A tyrosine sat amid the helices of this site, with an aspartate on one side and a short loop on the other. It belonged to our target, a MerR family transcriptional regulator from Chitinophagaceae.

The target sequence: MENLIAASIFCSQHNIEVSFIHSLQDYGLIETTTTDQGVFVQADQLQELERLMRLHYDLHINLEGVDAVTQLLKRMEKLQEEMMYLKNRLRLYEGAVG

The starting antibody Fv: VH: EVQLVESGGGLVQPGGSLRLSCAASGFTIIHFSIHWVRQAPGKGLEWVGWINVIGDKTDYADSVKGRFTISADTSKNTAYLQMNSLRAEDTAVYYCARLGRRRAYWGQGTLVTVSS VL: DIQMTQSPSSLSASVGDRVTITCRASQDIDDYLAWYQQKPGKAPKLLIYSADTLQSGVPSRFSGSGSGTDFTLTISSLQPEDFATYYCQQVFSSRTTFGQGTKVEIK

The predicted pose of the binder on its target:
């Protein structure tokens, strides 16, 4: 709880509607914490939240499309990790041969 | 609570026009696509078209292209289906829906009957 | 447009039966497949998304499988409330399409 940022403050700072935060949570793209003081977002989600905001407001990609982009990026990261794993395995084999 | 409520259905003669409304509550339509899907009596589900609200882009099934127009009014949080040059085969319950990979929300539908 | 072909178009079953419904896409749609249940006079209800992921609140007797072009909905032990029409839907394309439906009736 100690690293929470109010959704209203984030939205005010970026001049966007708080409905964006609610819609992200409803679609399952971020997690929020609701208290008697309002709706909050973990500070470690702020970088991701800013990226989602720019995709939506700057590029006019709706949240279904933002989700598709997010899933594609996750698949690319996973492929990159697999490539690094294979490269490391090959390097060990090449070192042993040579 | 996410809700979609269709209205504006009724009886109309062939060649006539009708406008359906889809009032949304519990979410803001600018962030999503809104779809129209219809179901003729005793038949299956047929996609009619959609609007990407923030992108201001629409697309339509071939069966309705040129006759139907989808629009949205973000200030009223409402999507519309304008139906022109109606035919008997357009008789159906019309649903509006927020559809996607992870979530689906449907209205209860509104009946459009095209008959002489 | 992506054609979705469901089989069978109808079936009769008894309470407790295992029911299997299949759906075939005219092209590879990865796992972008949803299953819906619809009862007369009601809007469709989402059961399964991403081919195999159960929607919250849906009983565990429902399960989905498949990827690519061939998909299956299974009801492990049919209950009285499961008599309905079932549809598959592809959400791979924004021009989403539905199977023709499978009516599950009491035997």

Every structure here was modeled, so each effect on binding is a prediction, not a measurement. Binder residues are marked HC or LC, for heavy or light chain, and numbered sequentially along each; unmarked residues are the target's. Each variant was built on the incumbent, the best design so far, and compared with it.

We began with HC p.Ile54Leu and HC p.Arg98Lys. The CDR-H2 isoleucine had rested against His56, His60 and Asn62, and the CDR-H3 arginine had formed a salt bridge with Asp26. Checked in silico, the pair looked like a downgrade. Leucine lost Asn62, and lysine lost the salt bridge, merely grazing Tyr27. Even conservative swaps alter shape and reach, and either could have been responsible.

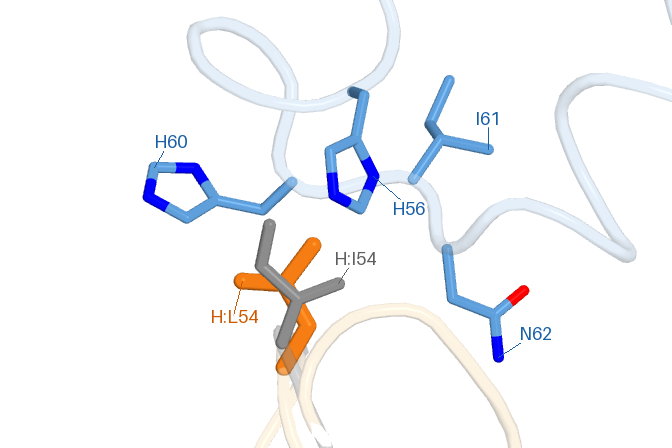
HC p.Ile54Leu beside His56, His60, Ile61 and Asn62, with the old side chain gray, the new one orange and target residues blue. Dashes in these pictures mark polar contacts in a single prediction; only those that persist from model to model count as bonds in the text.

Next came HC p.Gly55Ser, at a CDR-H2 glycine that brushed His60. With it applied, the models said, binding should strengthen, and this variant became the incumbent. Serine also only brushed His60, while HC Arg102 settled against Asp67. Serine may have steadied the loop, but its contacts offered no explanation.

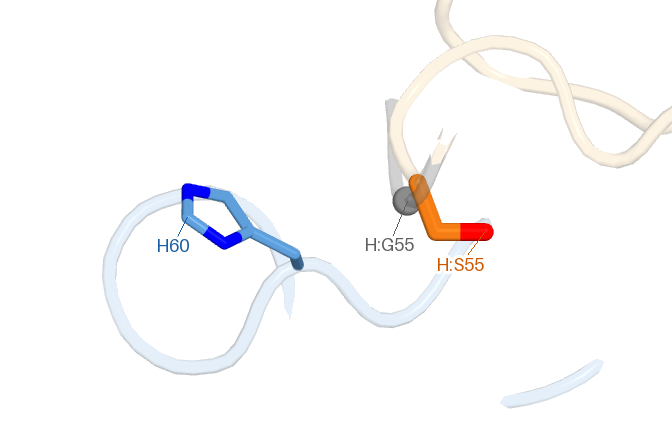
HC p.Gly55Ser near His60.

HC p.Gly100Arg replaced a CDR-H3 glycine lying lightly against Tyr27 and Glu64. Relative to the incumbent, it was predicted to strongly disfavor complex formation. The arginine met both residues and bridged to Asp26, but HC Arg101 and HC Arg102 lost their hydrogen bonds to Tyr27 and the Gly28 backbone, respectively. Accommodating its bulk probably displaced the loop.

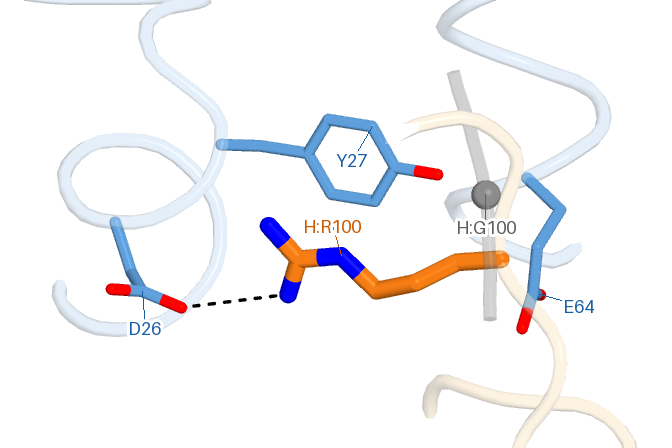
HC p.Gly100Arg with Asp26, Tyr27 and Glu64.

LC p.Tyr32Trp enlarged a CDR-L1 residue that skimmed Ala68 and Gln71. The computed verdict was a poorer binder. Tryptophan leaned on Ala68, and HC Arg102 gained contact with Gly28, so the contacts left this decline unexplained.

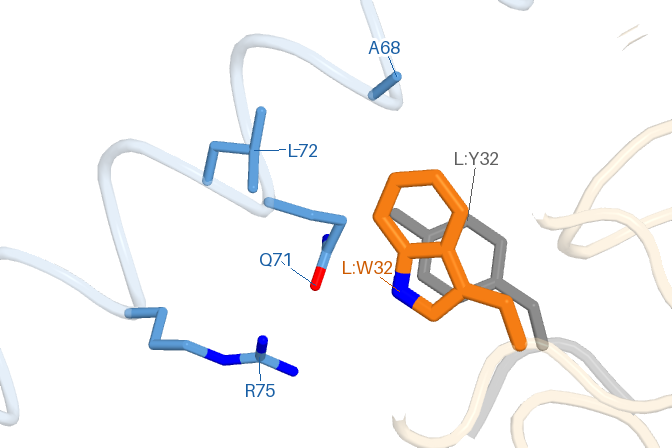
LC p.Tyr32Trp with Ala68, Gln71, Leu72 and Arg75.

HC p.Phe32Ile changed the CDR-H1 ring nestled among Ser23, Tyr27, Leu63 and Glu64. With this substitution, binding was expected to weaken sharply. Isoleucine kept only Tyr27 and Glu64, and the same CDR-H3 bonds to Tyr27 and Gly28 disappeared. A shorter, branched side chain apparently could not fill the space of a flat ring, however hydrophobic it was.

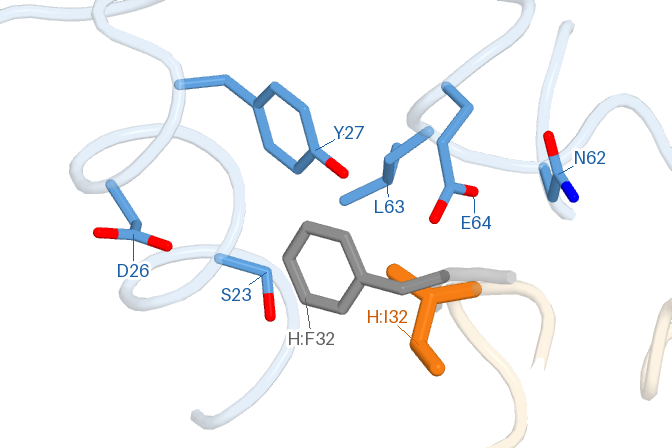
HC p.Phe32Ile with Ser23, Tyr27, Leu63 and Glu64.

HC p.Asn52Asp arrived with HC p.Leu99Tyr. The CDR-H2 asparagine had hydrogen-bonded to Asn62, and the CDR-H3 leucine had grazed Glu64. Against the incumbent, the pair seemed in the models to favor complex formation, and both were carried forward. Aspartate preserved the Asn62 bond, tyrosine remained peripheral, and HC Ser33 traded a hydrogen bond to Asn62 for one to Glu64. That rearrangement may have helped, though neither substitution could be credited alone.

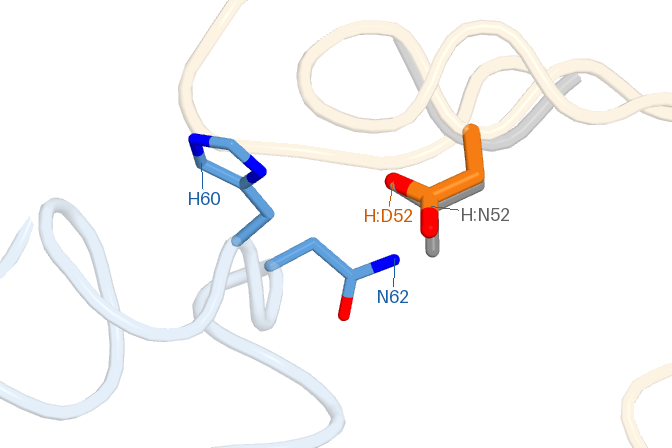
HC p.Asn52Asp with His60 and Asn62.

HC p.His31Tyr altered a CDR-H1 residue that hydrogen-bonded to Ser19 and His56, lay against Phe20, Ser23 and Leu63, and bonded backbone to backbone with Leu63. In silico it looked like a wash, so histidine stayed. Tyrosine kept most of these contacts, exchanging the His56 bond for one to the Phe20 backbone. Either polar ring seemed to suit this spot.

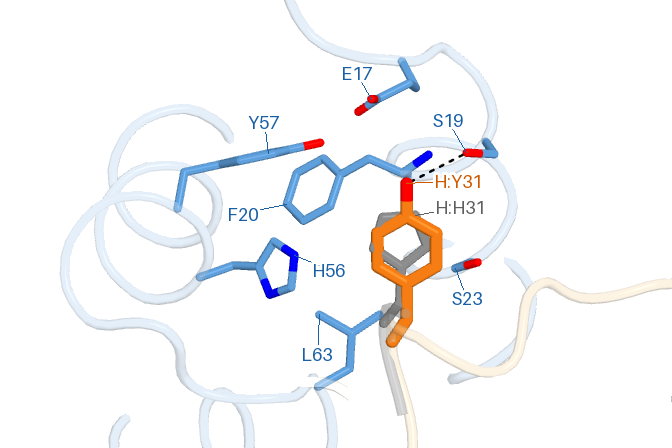
HC p.His31Tyr with Ser19, Phe20, Ser23, His56 and Leu63.

HC p.Arg102Trp replaced a CDR-H3 arginine that lay along Tyr27, bonded to the Gly28 backbone and paired with Asp67, despite the like charge of nearby Lys74. Once it was applied, predicted binding fell steeply. Tryptophan retained Tyr27 and hydrogen-bonded to Asp67, but the salt bridge and the Gly28 bond were gone. These likely mattered more than any relief from repulsion.

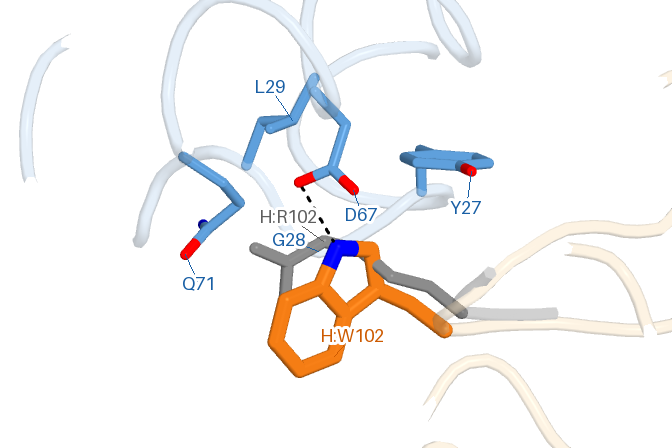
HC p.Arg102Trp with Tyr27, Gly28, Leu29 and Asp67.

Then came HC p.Thr28Asp with LC p.Leu33Phe. The CDR-H1 threonine had skimmed Ser19 and Ser23, while the CDR-L1 leucine had no lasting target contact. Compared with the incumbent, the pair was computed to favor the complex, and both were kept. Neither new residue engaged the target further, but HC His31 shifted its hydrogen bonding from Ser19 and His56 to Ser23. The benefit was perhaps indirect, and its source remained unresolved.

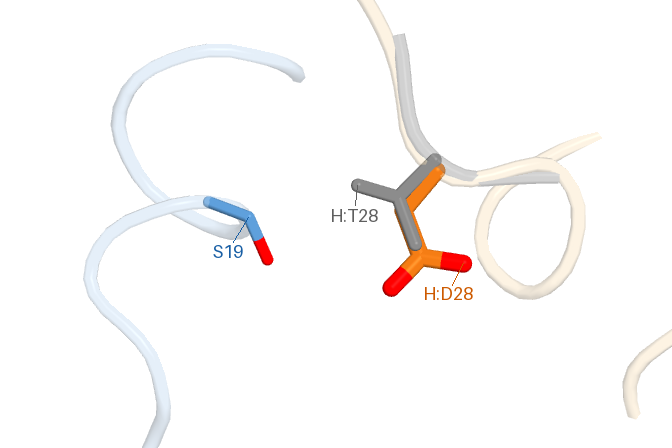
HC p.Thr28Asp near Ser19.

HC p.Ile30Leu changed a CDR-H1 residue in glancing contact with His56. Checked computationally, it looked like a tie, and isoleucine remained. Leucine was equally marginal, and HC His31 returned to its earlier partners, suggesting that its choice among them mattered little.

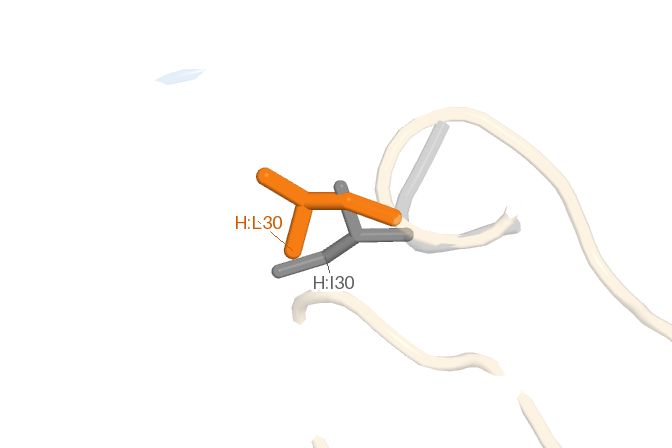
HC p.Ile30Leu, with no target residue close enough to be drawn.

HC p.Ile30Thr and HC p.Phe32Asn changed that same isoleucine by His56 and the ring among Ser23, Tyr27, Leu63 and Glu64. With both applied, binding was expected to weaken greatly. Threonine stayed marginal. Asparagine hydrogen-bonded to Tyr27 and Glu64 but gave up the ring's packing, and CDR-H3 again lost bonds to Tyr27 and Gly28. The earlier isoleucine result at HC position 32 made the missing ring the likelier cause, though this pair could not prove it.

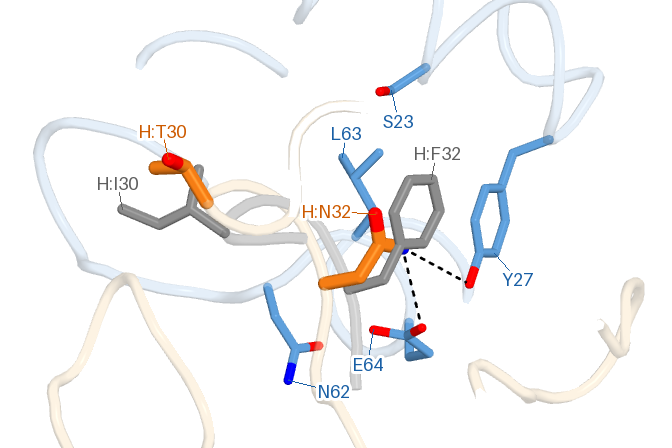
HC p.Ile30Thr and HC p.Phe32Asn with Ser23, Tyr27, Leu63 and Glu64.

HC p.Arg103Ile replaced a CDR-H3 arginine that bonded to the Asp26 backbone and rested on Tyr27. Relative to the incumbent, it appeared in the models to disfavor association. Isoleucine made no persistent contact, presumably because it lacked both the reach and a side-chain hydrogen-bond donor.

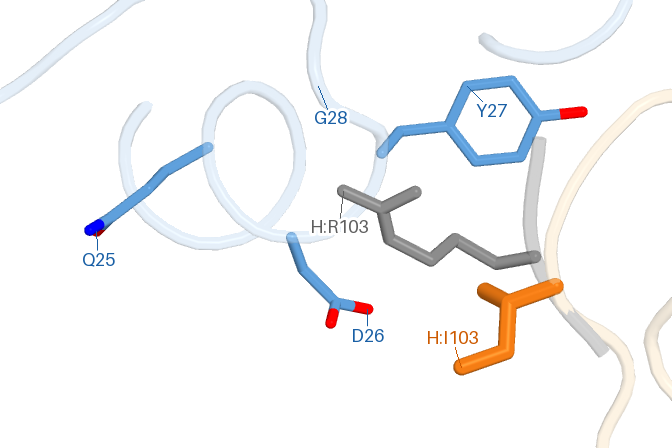
HC p.Arg103Ile with Gln25, Asp26, Tyr27 and Gly28.

HC p.Asp52Phe changed the aspartate hydrogen-bonded to Asn62. In silico, this looked like a step down. Phenylalanine only brushed Asn62, whose amide probably needed a compact polar partner.

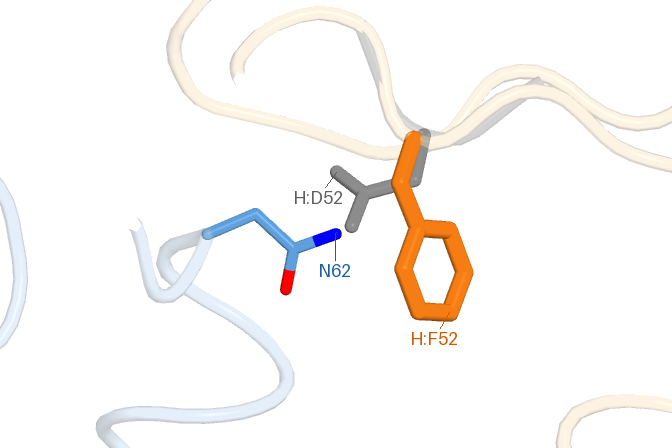
HC p.Asp52Phe beside Asn62.

HC p.Arg101Ser shortened a CDR-H3 arginine that paired with Asp67, hydrogen-bonded to Gln71 and made a backbone bond with Tyr27. With it in place, the predicted grip weakened. Serine scarcely reached Asp67, and HC Arg98 also lost its salt bridge to Asp26. The long, charged side chain had likely helped position the loop.

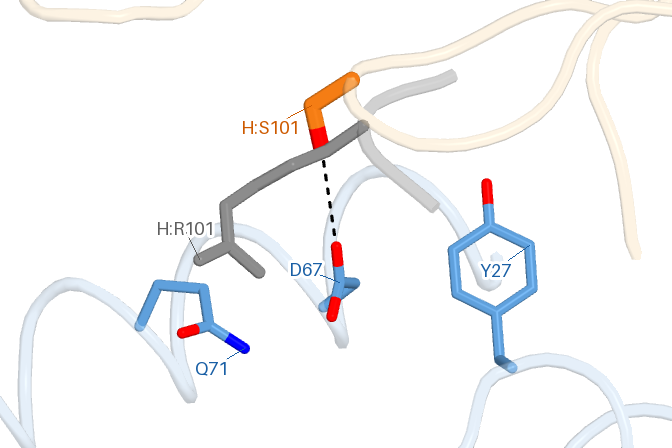
HC p.Arg101Ser with Tyr27, Asp67 and Gln71.

HC p.Phe32Tyr and HC p.Asp52Arg revisited the ring among Ser23, Tyr27, Leu63 and Glu64 and the aspartate bonded to Asn62. Against the incumbent, they were predicted to disfavor the complex heavily. Tyrosine hydrogen-bonded to Ser23 but lost Glu64, arginine abandoned Asn62 for the His60 backbone, and HC Ser33 lost its backbone bond to Glu64. Both replacements may have been too long, though their effects could not be separated.

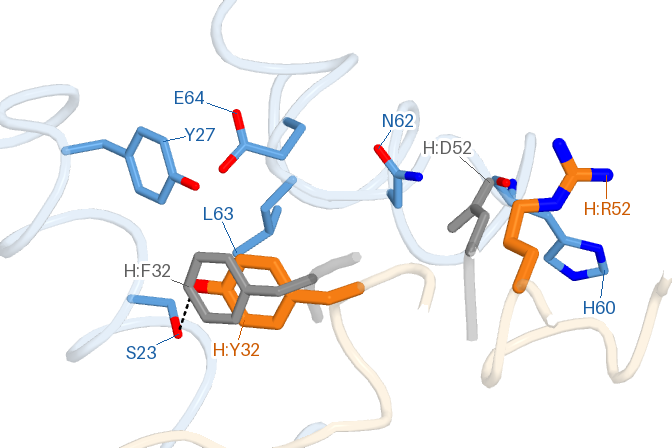
HC p.Phe32Tyr and HC p.Asp52Arg with Ser23, Tyr27, His60, Asn62, Leu63 and Glu64.

The best design therefore carried HC p.Thr28Asp, HC p.Asn52Asp, HC p.Gly55Ser, HC p.Leu99Tyr and LC p.Leu33Phe. It was predicted to bind far better than the starting antibody, with a confidently modeled interface.

Its sequence: VH: EVQLVESGGGLVQPGGSLRLSCAASGFDIIHFSIHWVRQAPGKGLEWVGWIDVISDKTDYADSVKGRFTISADTSKNTAYLQMNSLRAEDTAVYYCARYGRRRAYWGQGTLVTVSS VL: DIQMTQSPSSLSASVGDRVTITCRASQDIDDYFAWYQQKPGKAPKLLIYSADTLQSGVPSRFSGSGSGTDFTLTISSLQPEDFATYYCQQVFSSRTTFGQGTKVEIK

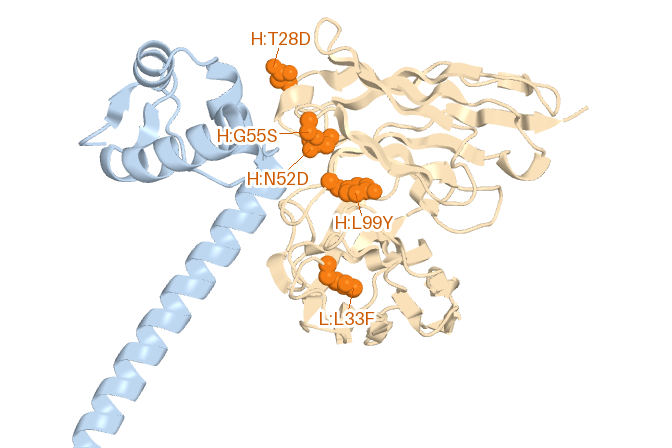
The whole final complex, with the target pale blue, the binder pale orange and side chains that differ from the start as orange spheres.

So what did this target want? The predictions favored a heavy-chain grip around Tyr27, with phenylalanine at HC 32 reaching across to Leu63 and a polar ring, histidine or tyrosine, at HC 31. Asn62 was best served by a short hydrogen-bonding residue at HC 52. The acidic side of the site favored arginines: HC 101 and HC 102 for Asp67, HC 103 for the Asp26 backbone and, less certainly, HC 98 for its carboxylate. Keeping isoleucine at HC 54 was likewise supported only by a paired test.

The models argued against bulk at HC 52 or HC Gly100, tryptophan at LC 32, and stripping charge or reach from those arginines. Their gains came from variants that left the central contacts intact and changed mostly the margins.